User: The target is a nuclear transport factor 2-like protein from Comatulida: MTAANPDPSQLLAQQFTGYFYEKFQSNREQLAPLFEETSTMTFEGACFKGREQIMAKLMSLPMNMQRILSTADCQALDNTFFIVFIVGQVKSDDDHPHGFAETFLLKNVNGQISIMNSFFRLILHNV

The starting design is a 65-residue minibinder: SLSSEQRRRFERLLSQFEGALRNFENEKKYYEENGPEDEKDYEAVKDQIEFRKGLIDLIKERLAQ

Where do they meet?

Expert: Binder helix 1 runs past target P8, L12 and the N108–I113 hairpin. Helix 2 lies against target L11, Q15, F16, Y19 and K23. All structures and outcomes here come from computer prediction, not from laboratory measurement.

User: Tell me whether A20L+K40R+Q48H binds better or worse than the starting design.

Expert: Far worse, by prediction, with no reliable docking. Binder A20 sits against target G111, where leucine may be too bulky, but the substitutions also remove Q48, which hydrogen-bonds to target Y19.

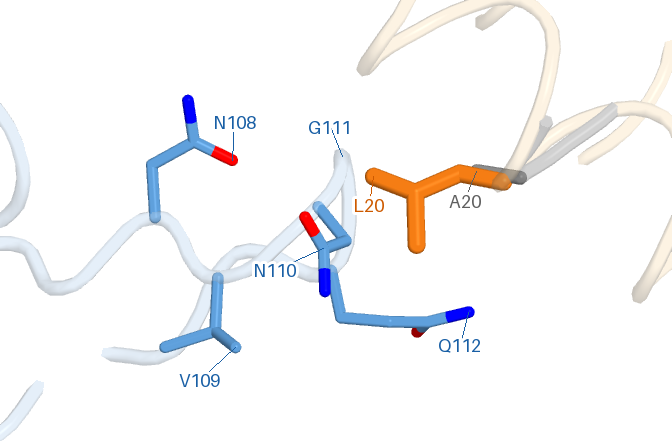
A20L overlaid on the earlier pose near target N108–Q112, with the old side chain gray, the new orange and target residues blue. The close-ups each come from a single predicted structure, whose polar contacts are dashed; the discussion ignores those that don't recur across predictions.

User: Does Q16E+R62K favor or disfavor binding?

Expert: It disfavors predicted binding. Binder E16 keeps glutamine's contacts with target N108 and N110, and position 62 still grazes target P6, so the contacts don't explain the drop.

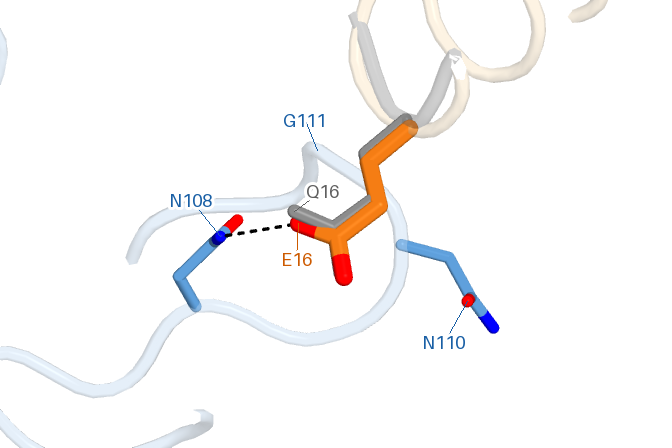
Q16E beside target N108, N110 and G111.

User: Claim: F10L+L55F is a better binder. Agree or disagree?

Expert: Disagree; it models far worse, without a dependable pose. Binder F10 rests on target P8, and L55 on target L11 and Q15. A ring at 55 might crowd that spot.

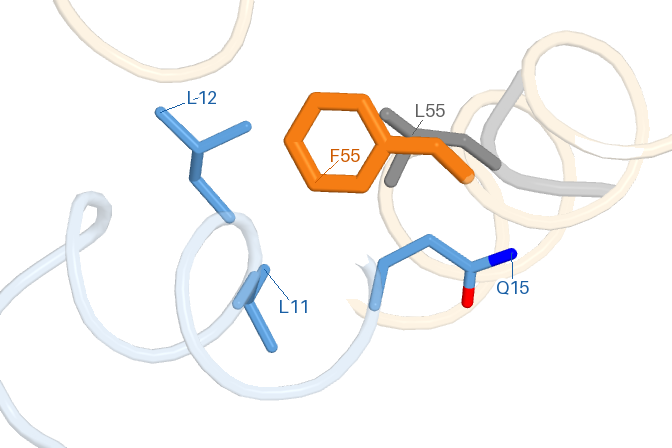
L55F with target L11, L12 and Q15.

User: Is F10I+D47A worth pursuing?

Expert: No, predicted binding is far worse and the placement uncertain. Besides losing binder F10's ring, it removes the carboxylate that hydrogen-bonds to target Y19 and pairs with target K23.

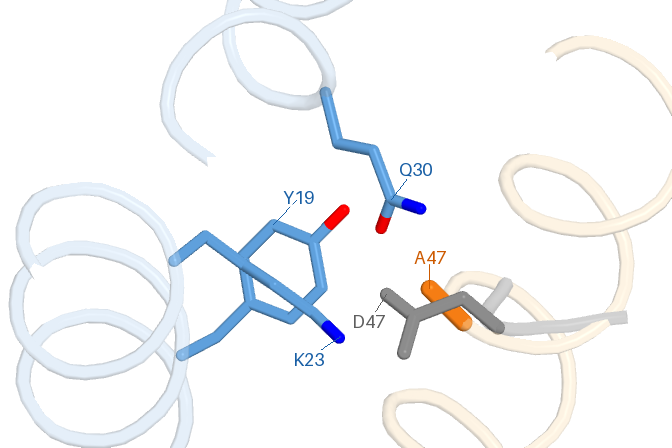
D47A with target Y19, K23 and Q30.

User: Better or worse with A20S+Q48R?

Expert: Far worse in the model, which cannot settle on a complex. Serine brings a hydroxyl toward target G111, and arginine replaces the neutral amide bonded to target Y19. Either could be responsible.

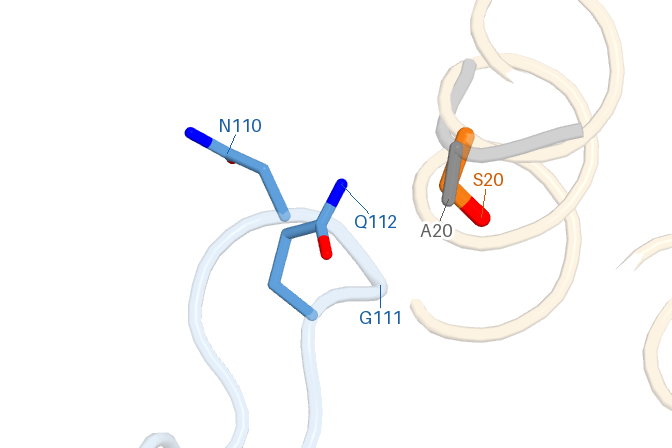
A20S near target N110, G111 and Q112.

User: Comment on how F10L+Q16Y+I59V affects binding.

Expert: It is predicted to hurt greatly, leaving no trustworthy pose. Tyrosine may not reproduce binder Q16's hydrogen bond to target N108, though the side chains facing target P8 and L11 also shrink.

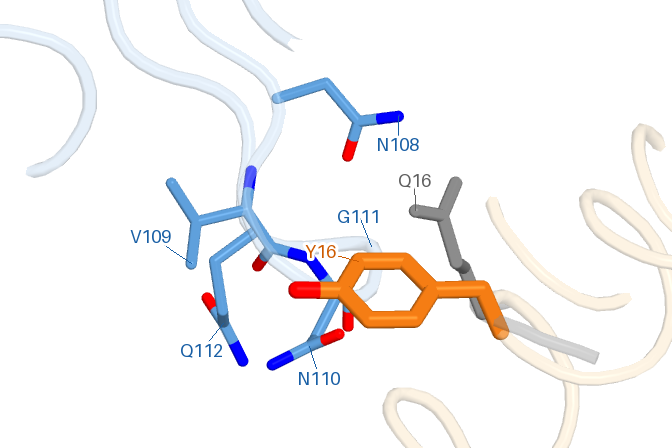
Q16Y overlaid on the earlier pose by target N108–Q112.

User: I claim F51A+R62Q binds better.

Expert: I disagree; it computes as far worse, with docking unresolved. Binder F51 spans target Q15, F16 and Y19, so alanine probably leaves a gap. R62 only brushes the target, making it the lesser suspect.

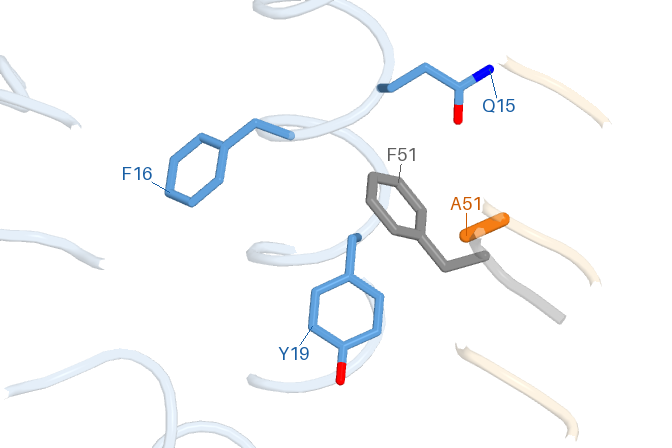
F51A facing target Q15, F16 and Y19.

User: Does F17N+Q48Y+L58S merit pursuing?

Expert: No, expected binding is far worse, and no convincing complex forms. Binder F17 covers target L12, G111 and I113, while L58 meets target L11 and Q15. Small polar replacements plausibly sacrifice that packing, and Q48's amide goes too.

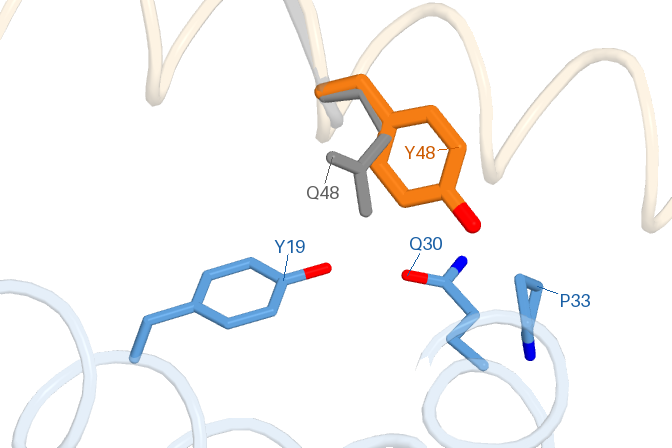
Q48Y overlaid on the earlier pose near target Y19, Q30 and P33.

User: Tell me which way Q16N+R52Q moves binding.

Expert: Far down, in a prediction with no secure pose. Binder Q16 hydrogen-bonds to target N108, and R52 to the target G111 backbone. The shorter replacements may not reach.

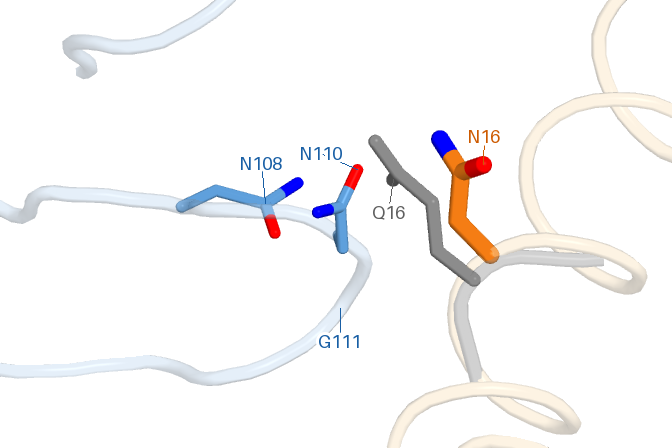
Q16N beside target N108, N110 and G111.

User: Does A20G+K40S+D47A help or hinder?

Expert: It greatly hinders modelled binding, and the docking is unreliable. Glycine removes the methyl against target G111 and may loosen helix 1, while A47 cannot bond to target Y19 or K23.

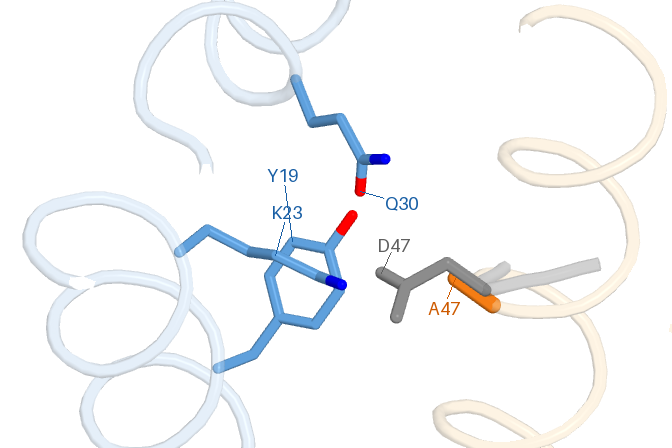
D47A near target Y19, K23 and Q30.

User: L13K+K40L is a better binder: agree?

Expert: Disagree; the prediction is far worse, with no clear placement. Binder L13 lies on target P8 and L12, a nonpolar patch likely to resist a charge. K40 hardly reaches target E29.

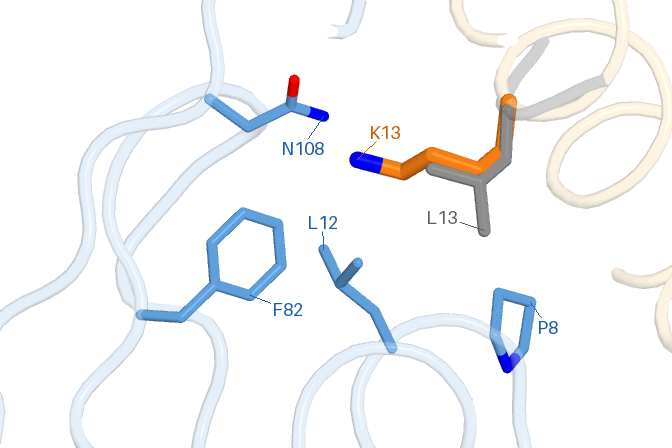
L13K overlaid on the earlier pose among target P8, L12, F82 and N108.

User: Is F10Y+L13M worth taking forward?

Expert: Yes, it is predicted to bind better and becomes the working design. Binder Y10 stays on target P8 and adds a hydrogen bond to the target P6 backbone, presumably through its hydroxyl. Flexible, nonpolar M13 keeps target P8 and L12, and binder F17 gains target N108. Neither substitution is tested alone.

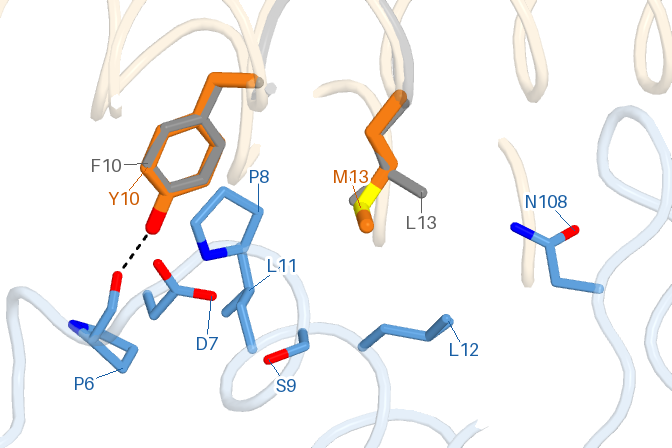
F10Y+L13M with target P6–S9, L11, L12 and N108.

User: Is F51M+L58Q better or worse than that working design?

Expert: Worse, as modelled. Binder M51 retains target Q15, F16 and Y19 but loses I113, which F51 reaches in the working design. Q58 loses target Q15, and binder D47's hydrogen bond to target Y19 disappears. New packing on target L11 and L12 apparently cannot compensate.

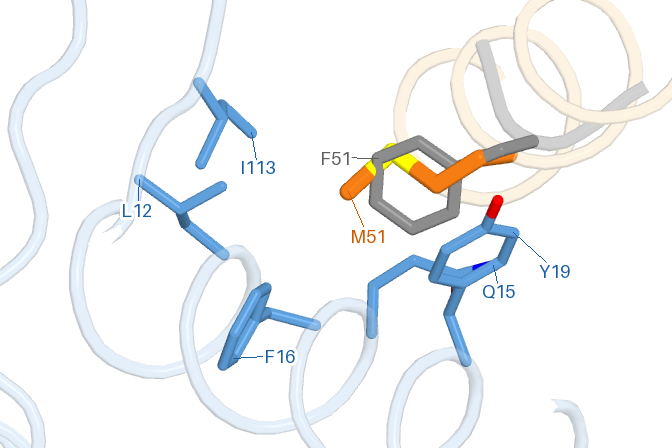
F51M among target L12, Q15, F16, Y19 and I113.

User: Comment on whether A20I+D47N+R62K favors binding.

Expert: It strongly disfavors predicted binding, yielding no credible pose. Isoleucine may crowd target G111, asparagine cannot form the salt bridge to target K23, and lysine replaces an arginine now hydrogen-bonded to target N5.

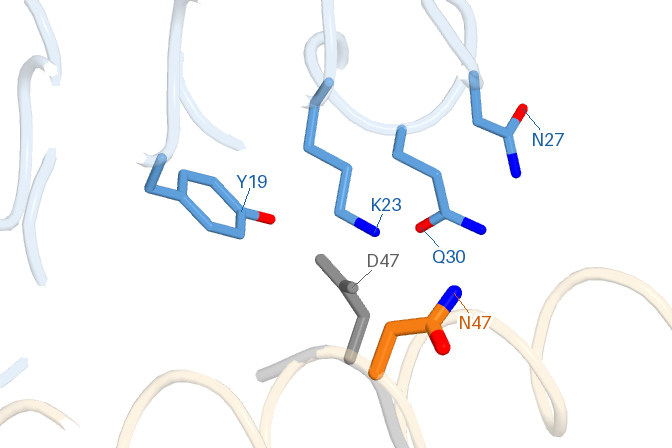
D47N overlaid on the earlier pose near target Y19, K23, N27 and Q30.

User: Claim: Y10A+E39Q+D47V beats the working design.

Expert: Disagree; computed binding is worse. Binder A10 still touches target P8 but loses the bond to P6. V47 lies against target Y19 and K23 without the polar bonds, and position 39 makes no lasting contact. Helix 1 gains contacts at target D7, P8 and N79, but binder M13 and F17 leave target L12, which may contribute.

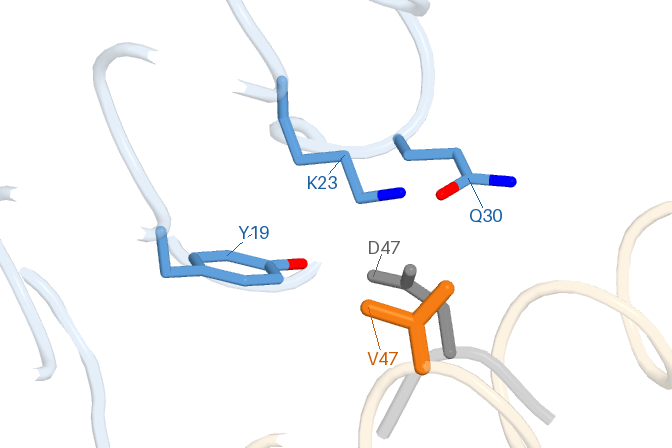
D47V with target Y19, K23 and Q30.

User: Should Q16E+R52F be pursued?

Expert: No, it is expected to bind far worse, and its pose is doubtful. Phenylalanine cannot supply binder R52's hydrogen bond to target G111. E16 also appears in an earlier weaker variant, so it may share the blame.

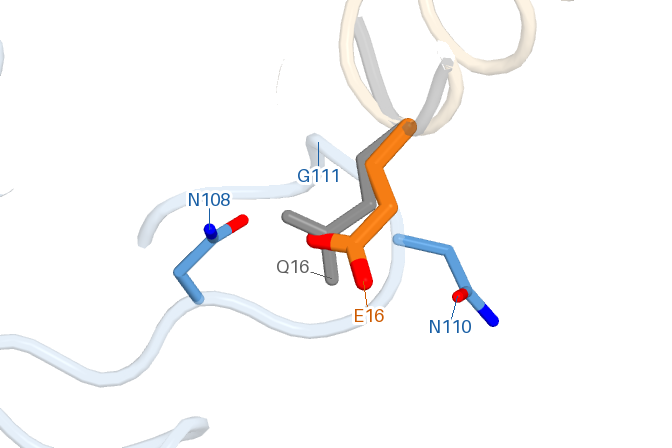
Q16E overlaid on the earlier pose by target N108, N110 and G111.

User: Does R9E+A44S leave binding better or worse?

Expert: Better, by prediction, so this becomes the working design. Binder S44 gains a backbone hydrogen bond to target Q30, which A44 only skims. E9 packs on target P8 but trades a salt bridge with target D7 for a nearby like charge. Binder Y10 and R12 pick up target L11 and N79, while F17 loses N108. The gains may outweigh the repulsion.

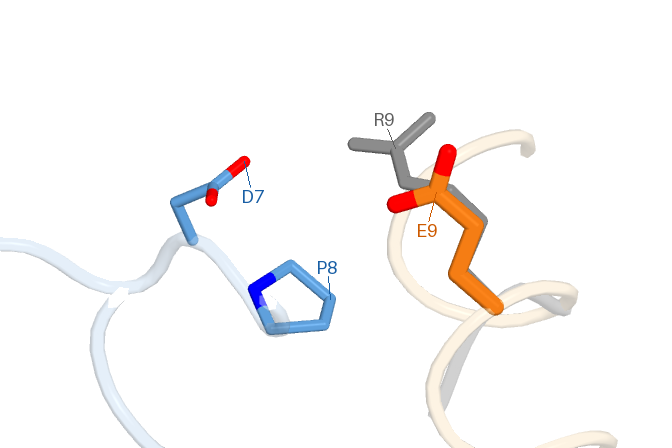
R9E beside target D7 and P8.

User: Does Y10A+D47V+R52S favor or disfavor binding?

Expert: It favors predicted binding and is carried forward. The pose shifts, and binder V47 gives up aspartate's polar bonds to pack on target Y19, P33 and L34, a patch suited to a nonpolar side chain. A10 and S52 lose their hydrogen bonds and only graze target P8 and G111. Binder F17 trades target L12 for N108, F24 gains target G111, and S44 loses its bond to target Q30.

Y10A+D47V fares worse earlier alongside E39Q, so the benefit seems to depend on context, perhaps on the smaller S52 permitting the shift.

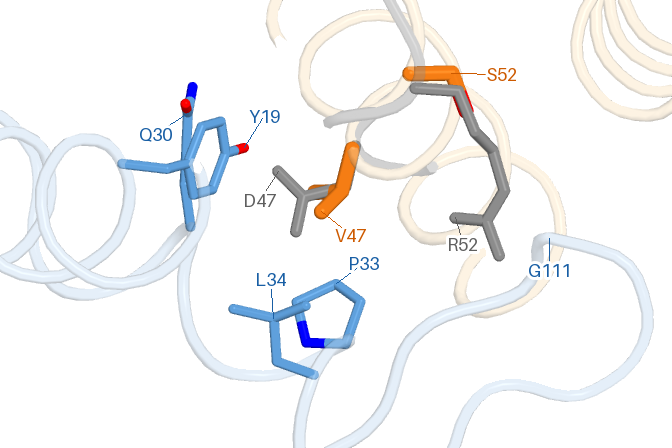
D47V+R52S, with the old binder overlaid on the new pose, near target Y19, Q30, P33, L34 and G111.

User: Which design is best overall?

Expert: That variant, R9E+F10A+L13M+A44S+D47V+R52S relative to the start. It has a confidently modelled interface and far better predicted binding than the starting design.

Its sequence is: SLSSEQRREAERMLSQFEGALRNFENEKKYYEENGPEDEKDYESVKVQIEFSKGLIDLIKERLAQ

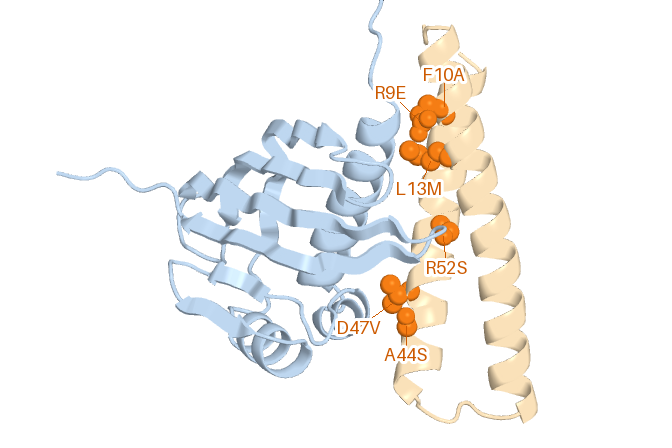
The final complex, with the target pale blue, the binder pale orange and side chains changed from the start as orange spheres.

User: What does this target want from a binder?

Expert: The predictions favor a largely nonpolar face, though substitutions always come in groups, so single-position preferences are inferences. On binder helix 2, they favor aromatic F51 against target L12, Q15, F16, Y19 and I113, with L55 and L58 along the same target helix. In the shifted pose, V47 covers target Y19, P33 and L34, while binder E50 takes over the polar bonds to target Y19 and K23, and Q48 hydrogen-bonds to the target I113 backbone.

On helix 1, they favor a nonpolar residue at 13 over target P8, with F17, A20 and F24 against the hairpin and Q16's neutral amide bonded to target N108.

They argue against a charge at binder position 13, smaller or polar residues at 17, 51 and 58, extra bulk at 55, and replacing Q16, A20 or Q48. Positions 10, 47 and 52 are best judged together, since their original contacts prove dispensable in the shifted pose.